# Mutating a helical minibinder against an archaeal TrmB domain protein

The target is an archaeal protein annotated as a transcription regulator containing a TrmB N-terminal domain. The binding site combines the loop at the start of its chain, nearby helices and loops, and a helical stretch toward the C-terminus. The binder is a helical miniprotein of 68 residues. All structures here are computed models, and every verdict on binding is a prediction drawn from them, not a measurement.

Target sequence: MRKGGAFCETYGKSIRNTVLEYLLENQALDFAVGDMAREVKISRPKAYEIIGELEKKGFVAKSRIIGKTQLYLLNKTNPRAKLLMKSFKECLRLVAEEHLDNHAHSAVQSSRAGLAYAKSI

Starting binder: SKMMKYVYKMAKFYAERARDEGDIEGVERRGRFAMKFFAEASEEVEYTEEEIEALLEQFSAILRALLQ

In silico complex, binder last:
Amino acid sequence: MRKGGAFCETYGKSIRNTVLEYLLENQALDFAVGDMAREVKISRPKAYEIIGELEKKGFVAKSRIIGKTQLYLLNKTNPRAKLLMKSFKECLRLVAEEHLDNHAHSAVQSSRAGLAYAKSI
Amino acid sequence: SKMMKYVYKMAKFYAERARDEGDIEGVERRGRFAMKFFAEASEEVEYTEEEIEALLEQFSAILRALLQ
Repeated sequence: MRKGGAFCETYGKSIRNTVLEYLLENQALDFAVGDMAREVKISRPKAYEIIGELEKKGFVAKSRIIGKTQLYLLNKTNPRAKLLMKSFKECLRLVAEEHLDNHAHSAVQSSRAGLAYAKSI
Repeated sequence: SKMMKYVYKMAKFYAERARDEGDIEGVERRGRFAMKFFAEASEEVEYTEEEIEALLEQFSAILRALLQ
């Protein structure tokens, strides 16, 4: 399973949250379930199981078919999906704000490349 | 600007993930999508597509600098 981003940082790393984060990070484009499974590094059977559950709950919808492959997309008009998208925005805000208060920011700011770039902004 | 501070902070977060995972290109791609969504969802400033692309290029430049 791939490393979590801002969503998984907030809600914990699980197969389901990793799939939800994939949906949030790829909202502009529909996707094939097999491609999603490869990218998030989970089995195809597990990916189809989770997408099926999310479709039943209205988080994703079938979009188009290319060849024999059914594509899916985040159902952006669904109120629960909209809540998920709003939560993702807040997860990103929390990551940005929390990083200012960590020891890592001090080390990065003192690195030659990081310090020079920060001062030039 | 406040948005440039967020760009720097976001780049730092994803740089740490890239070090841990060893997949710089993949983590950069994910971070660029997250940064774009964050900028487009801003209620304080309405960014043009050109401005967003500039923010993403700055994100990538900072990310790569932090990993060198």

Each step mutates the parent sequence, meaning the best binder so far, and is compared with it.

## Step 1: Phe13Tyr

Phe13Tyr, in the binder's first helix, ranks worse and is not kept. The phenylalanine lies against target Gly5, Ala6, Glu9, Val95 and His99, bridging two distant parts of the chain. Tyrosine hydrogen-bonds to target Glu9 but keeps only the packing with Val95. The binder shifts, and although its Tyr14 gains a hydrogen bond to target Glu25, its Arg17 loses the bonds to target Gly4 and Glu9. Accommodating the hydroxyl seems to cost more than it returns.

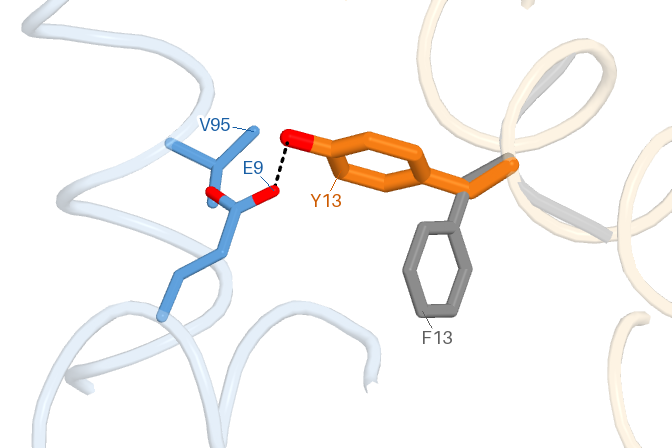
Phe13Tyr near target Glu9 and Val95, with the old binder laid onto the new pose, the old side chain gray, the new one orange and target residues blue. These views use one predicted model apiece and draw its polar contacts as dashes; some don't hold up in repeat predictions, and the text doesn't count them.

## Step 2: Asp20Gln

Asp20Gln, further along the first helix, is predicted to be advantageous and enters the parent sequence. Both side chains rest against target Lys3, so the local contact explains little. The benefit may come from an accompanying shift in pose, which brings binder Glu21 against target Arg2 and binder Phe37 against target Leu92.

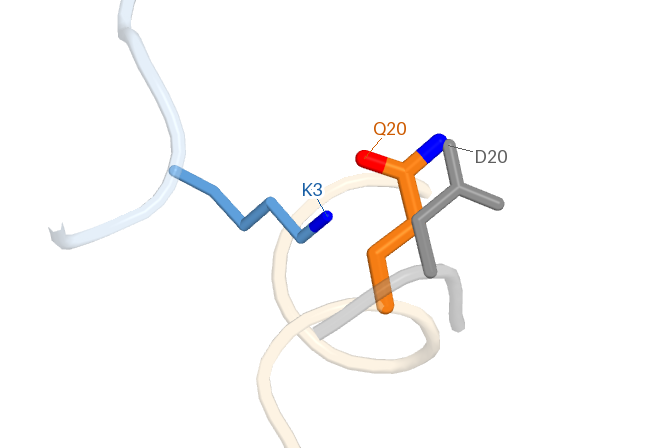
Asp20Gln beside target Lys3.

## Step 3: Phe13Gln

With Phe13Gln, predicted binding is sharply reduced, and the parent sequence stands. The variant cannot be placed reliably on the target, so its contacts are unknown. A flexible, polar amide is probably a poor substitute for the ring that covers target Gly5, Ala6, Glu9 and Val95.

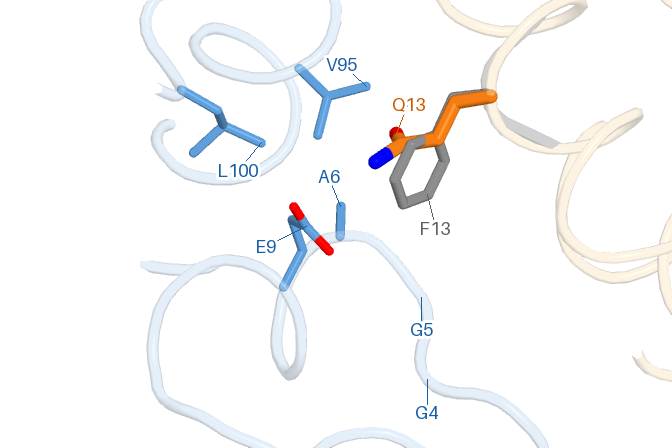
Phe13Gln laid onto the earlier pose, near target Gly5, Ala6, Glu9 and Val95.

## Step 4: Gln20Glu

Gln20Glu leaves predicted binding essentially unchanged, so glutamine stays. Glutamate has nearly the same shape and leans on target Lys3 in the same way. A negative charge beside a lysine looks attractive, but no salt bridge appears in the model.

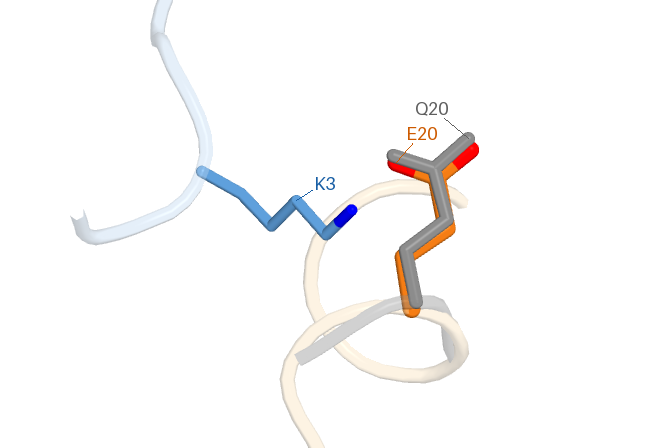
Gln20Glu next to target Lys3.

## Step 5: Phe38Glu

Phe38Glu, in the second helix, is predicted to be severely damaging and is dropped. The parent's ring sits against target Leu92 and Arg93, while the variant has no dependable binding geometry. Glutamate could in principle pair with the arginine, but losing the ring and putting a charge beside the leucine likely outweighs that.

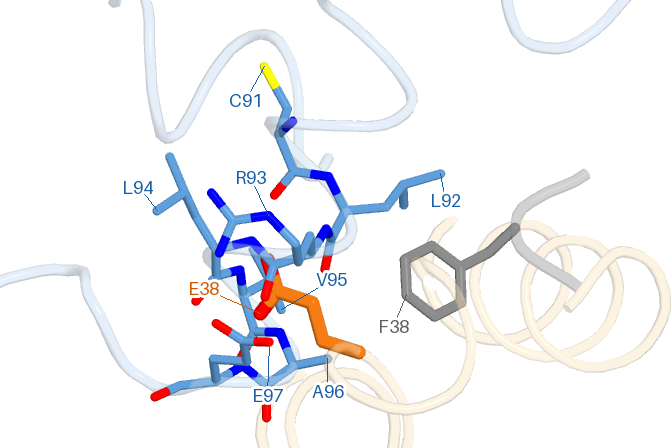
Phe38Glu laid onto the earlier pose, along the target segment containing Leu92 and Arg93.

## Step 6: Phe38Trp

Phe38Trp ranks far worse, and phenylalanine is retained. Tryptophan still touches target Leu92 but loses Arg93. Nearby, binder Tyr6 loses its hydrogen bond and packing with target Glu97, and binder Met10 comes off target Leu92. The larger ring appears to disturb its neighbors, suggesting that size matters here as well as aromatic character.

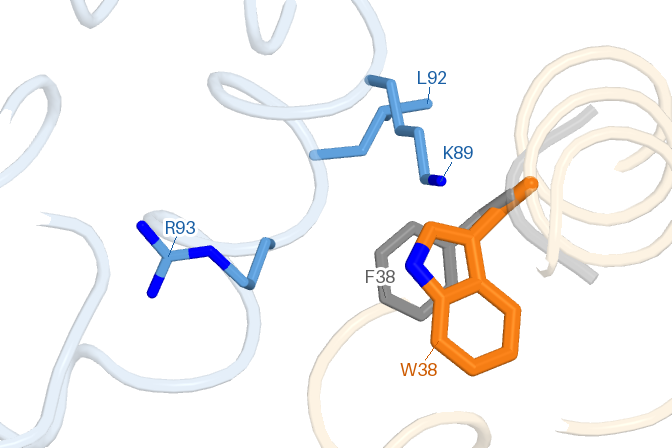
Phe38Trp with target Lys89, Leu92 and Arg93.

## Step 7: Arg30Tyr

Predicted binding falls steeply with Arg30Tyr, in the second helix, so the mutation is discarded. The arginine forms salt bridges with target Glu21 and Glu25 and hydrogen-bonds to the backbone of target Lys3. Tyrosine would remove a close approach of like charges with target Arg2, but it cannot replace the salt bridges. That may be why no convincing pose emerges.

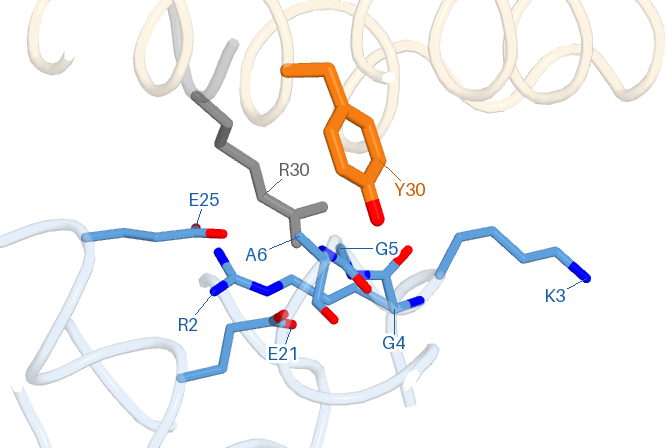
Arg30Tyr laid onto the earlier pose, among target Arg2, Lys3, Glu21 and Glu25.

## Step 8: Lys9Gly

Lys9Gly, in the first helix, ranks far better and gives the new parent sequence. Lysine lies against target Ala96 and forms a salt bridge with Glu98, whereas glycine only grazes target Val95, Ala96, His99 and Leu100. The gains are in the neighbors: binder Tyr6 now meets target Arg93, and binder Lys12 and Phe13 meet target His99.

Glycine usually destabilizes a helix, and a salt bridge is lost too. A plausible reading is that the long side chain acts as a spacer, and removing it lets the surrounding residues settle onto the target.

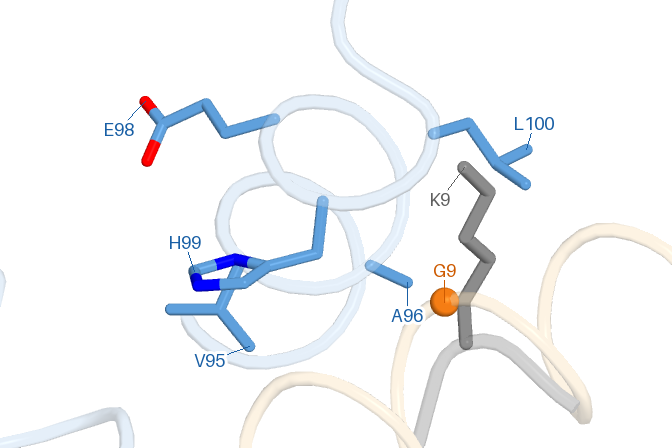
Lys9Gly facing target Val95, Ala96, Glu98, His99 and Leu100.

## Step 9: Lys5Asp

Lys5Asp, early in the first helix, is predicted to be tolerated, with no gain to carry forward. Either residue touches target Leu100. Since reversing the charge makes so little difference, this contact probably owes little to electrostatics.

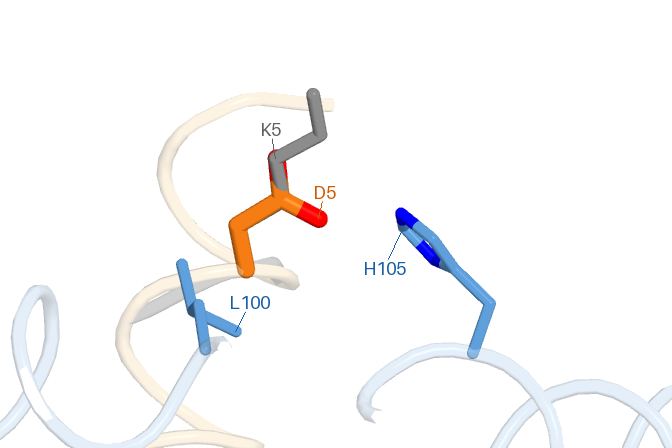
Lys5Asp near target Leu100 and His105, with the old binder laid onto the new pose.

## Step 10: Gln20Glu

Gln20Glu, now on the Gly9 background, ranks level with the parent sequence and is not adopted. The contact with target Lys3 persists. Binder Lys5 also reaches target Ile121, without evident benefit.

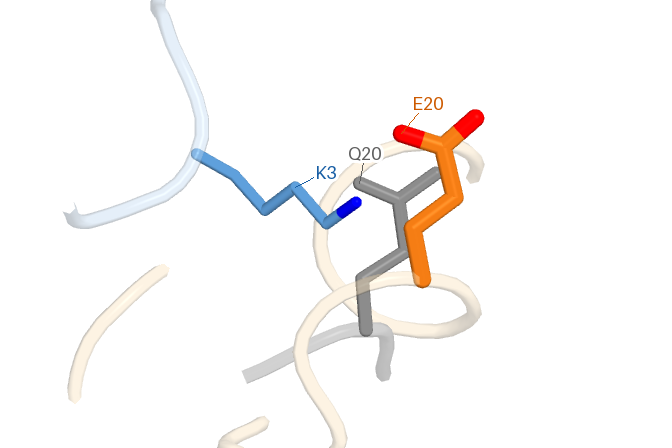
Gln20Glu alongside target Lys3.

## Step 11: Met10Leu

Predicted binding is about the same with Met10Leu, so methionine remains. Both residues reach from the first helix to target Leu92 and Ala96. Leucine is branched and less flexible, but apparently covers this nonpolar patch equally well.

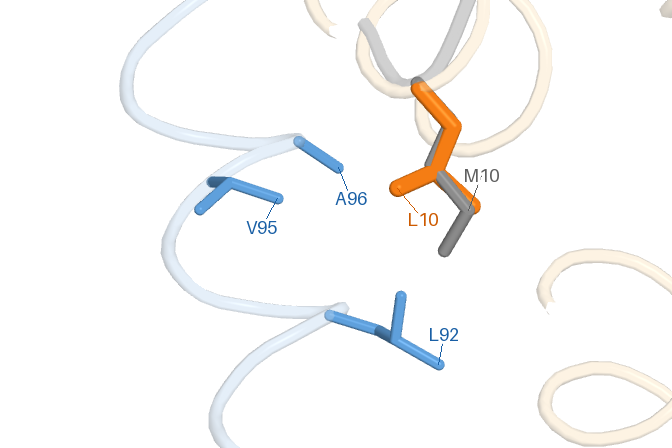
Met10Leu with target Leu92, Val95 and Ala96.

## Step 12: Phe13Leu, Phe33Val and Ala41Arg

Together, Phe13Leu, Phe33Val and Ala41Arg are predicted to be strongly damaging, and none is kept. Binder Leu13 holds on to target Val95 and His99 but gives up Gly5, Ala6 and Glu9. In the second helix, Val33 keeps target Glu25 and loses Gln27, while Arg41 preserves alanine's contacts with target Lys89. Binder Glu43 gains a salt bridge to that lysine, and binder Tyr6 leaves target Ala96.

The earlier results at position 13 make Phe13Leu a suspect, but this variant cannot separate the effects.

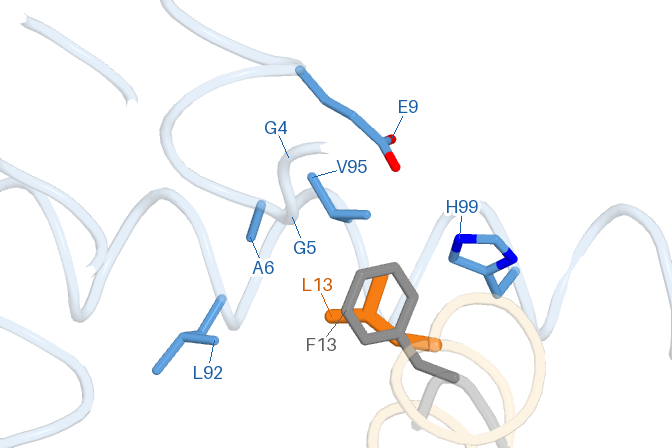
Phe13Leu amid target Gly5, Ala6, Glu9, Val95 and His99.

## Step 13: Arg29Lys

Arg29Lys, in the second helix, makes no real difference to the ranking, and the parent sequence stays. Arginine forms a salt bridge with target Glu39, while lysine finds no lasting partner. The bridge therefore seems dispensable, as ion pairs often are when water competes for them.

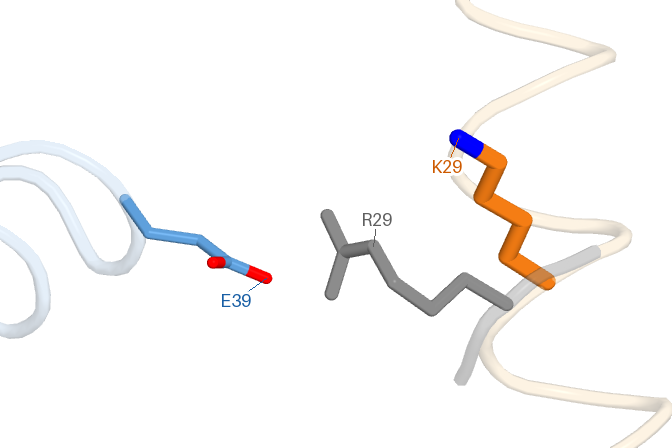
Arg29Lys and target Glu39.

## Step 14: Arg30Tyr

Arg30Tyr, repeated with Gly9 present, ranks far worse and is rejected. The binder adopts a different pose, in which tyrosine merely brushes target Gly4, Gly5 and Glu25. The salt bridges to target Glu21 and Glu25 and the hydrogen bond to the Lys3 backbone are gone. This supports the idea that the arginine helps orient the whole binder.

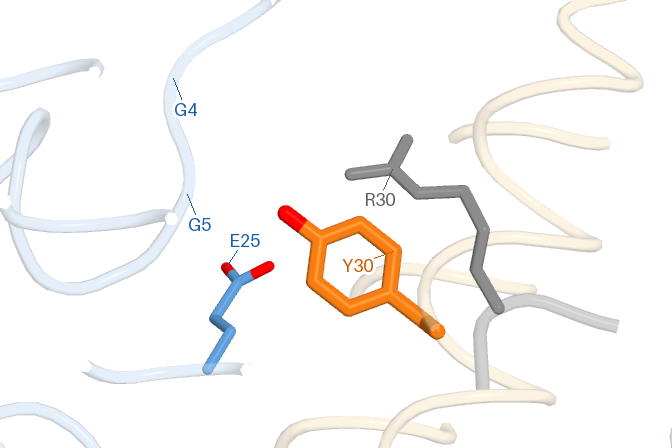
Arg30Tyr near target Gly4, Gly5 and Glu25, with the old binder laid onto the new pose.

## Step 15: Phe13Ile

Phe13Ile greatly reduces predicted binding and is left behind. There is no trustworthy pose from which to read new contacts. Isoleucine is hydrophobic, but it is shorter and branches near the backbone, so it probably cannot span from target Gly5 and Ala6 to Val95 and His99 as the flat ring does.

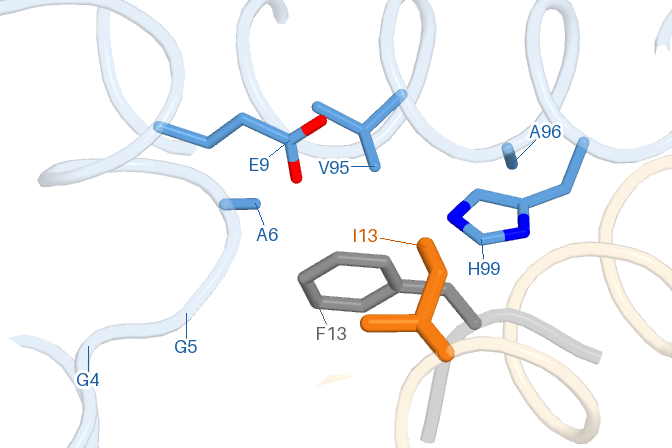
Phe13Ile with target Gly5, Ala6, Glu9, Val95 and His99.

## Step 16: Ala41Ser

Ala41Ser, late in the second helix, is predicted to be neutral, so alanine stays. Both residues nestle against target Lys89 and hydrogen-bond to it through their own backbone. That bond needs no particular side chain, which likely explains the tolerance.

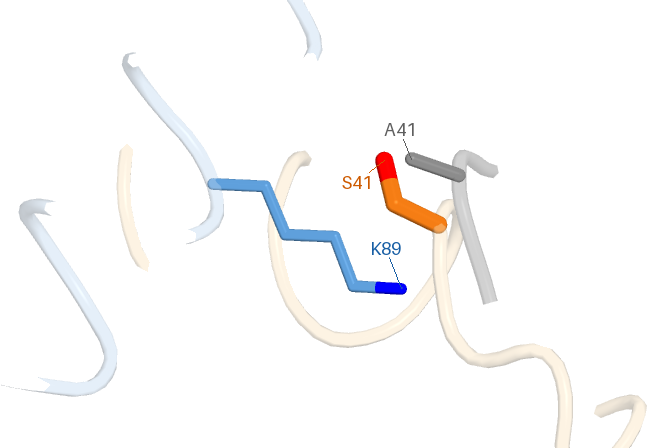
Ala41Ser beside target Lys89.

## Step 17: Met10Leu, Gln20Glu and Phe33Asn

Combining Met10Leu, Gln20Glu and Phe33Asn improves predicted binding, and all three pass into the parent sequence. Binder Leu10 keeps the contacts with target Leu92 and Ala96, and binder Glu20 stays on target Lys3. At position 33, a ring lying against target Glu25 and Gln27 gives way to an amide that hydrogen-bonds to target Asn26 and the Glu25 backbone.

Asparagine plausibly suits this polar patch, and the other two mutations are each neutral on the same parent. Still, Phe33Asn is not tested alone, so the gain belongs to the combination.

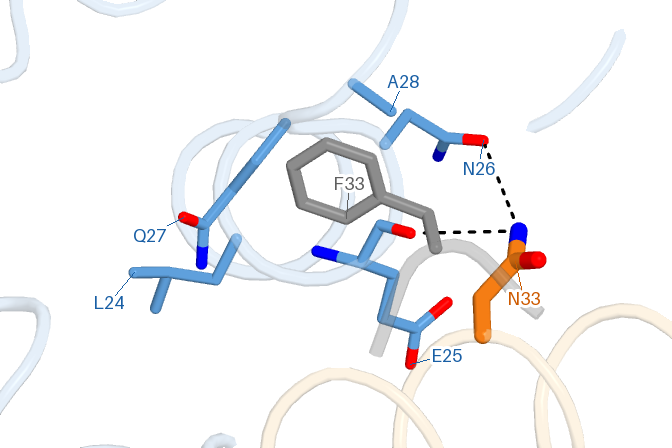
Phe33Asn near target Glu25, Asn26 and Gln27.

## Step 18: Gln58Ile

Gln58Ile, in the third helix, ranks about even with the parent sequence and is not carried forward. Glutamine has no persistent target contact, whereas isoleucine reaches target Gly114, Tyr117 and Ala118. Binder Tyr8 and Ile62 also pick up target Ala104 and Val108, respectively, and binder Lys12 forms a salt bridge with target Asp101. Binder Tyr6 loses its hydrogen bond to target Glu97. The contacts do not readily explain why the broader interface brings no gain.

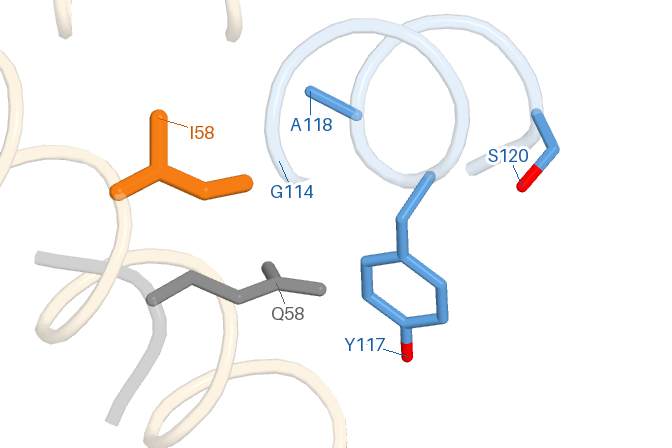
Gln58Ile with target Gly114, Tyr117, Ala118 and Ser120.

## Step 19: Lys5Val

With Lys5Val, predicted binding is effectively unchanged, and lysine remains. Valine rests on target Leu100 just as lysine does. Positive, negative and nonpolar residues have all served here, suggesting an undemanding position.

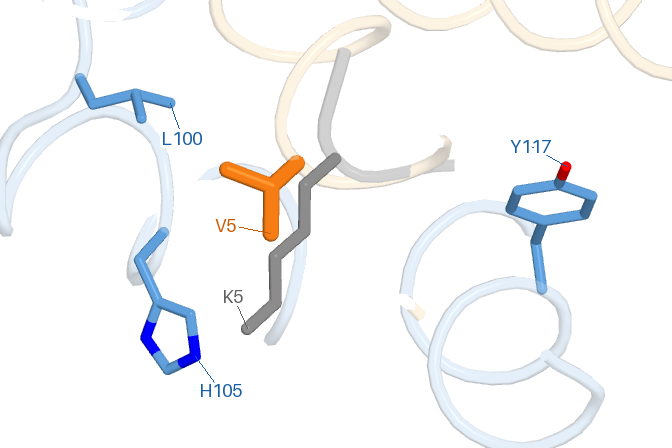
Lys5Val near target Leu100, His105 and Tyr117.

## The resulting design

The best design of the series is the one from step 17, which ranks far better than the start. It differs from the starting binder by Lys9Gly, Met10Leu, Asp20Glu (by way of glutamine) and Phe33Asn, and its interface is predicted with confidence.

Final binder: SKMMKYVYGLAKFYAERAREEGDIEGVERRGRNAMKFFAEASEEVEYTEEEIEALLEQFSAILRALLQ

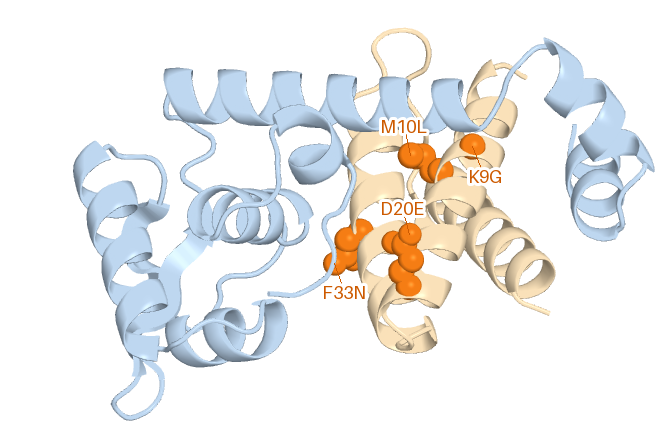
The whole final complex, with the target pale blue, the binder pale orange and side chains that differ from the start as orange spheres.

## What this target wants from a binder

The predictions favor an interface anchored by binder Phe13, Phe38 and Arg30. Phe13 bridges the target's N-terminal residues and its Val95 and His99, and tyrosine, glutamine and isoleucine all rank worse there. Phe38 covers target Leu92 and Arg93, where neither glutamate nor the bulkier tryptophan is favored. Arg30 supplies positive charge to target Glu21 and Glu25, and tyrosine is predicted to be very damaging on both backgrounds tried.

Around these anchors, the models prefer glycine to lysine at binder position 9, apparently to leave room for the target helix. Position 10 accepts methionine or leucine against target Leu92 and Ala96. At position 20, glutamine ranks above the shorter aspartate, and glutamate matches glutamine. A hydrogen-bonding asparagine at 33 is favored in the company of Leu10 and Glu20. Binder Tyr6, Arg17, Glu21 and Phe37 also engage the target in the final model, but they are never mutated, so their preferences are untested.

Binder positions 5, 29, 41 and 58 tolerate the single mutations tried and look like the safest places for variation. The predictions argue against reshaping either anchoring phenylalanine or giving up the salt bridges of Arg30. They also caution against judging a mutation by added contacts alone: extending the interface along the third helix leaves predicted binding unchanged, while removing the side chain at position 9 improves it greatly.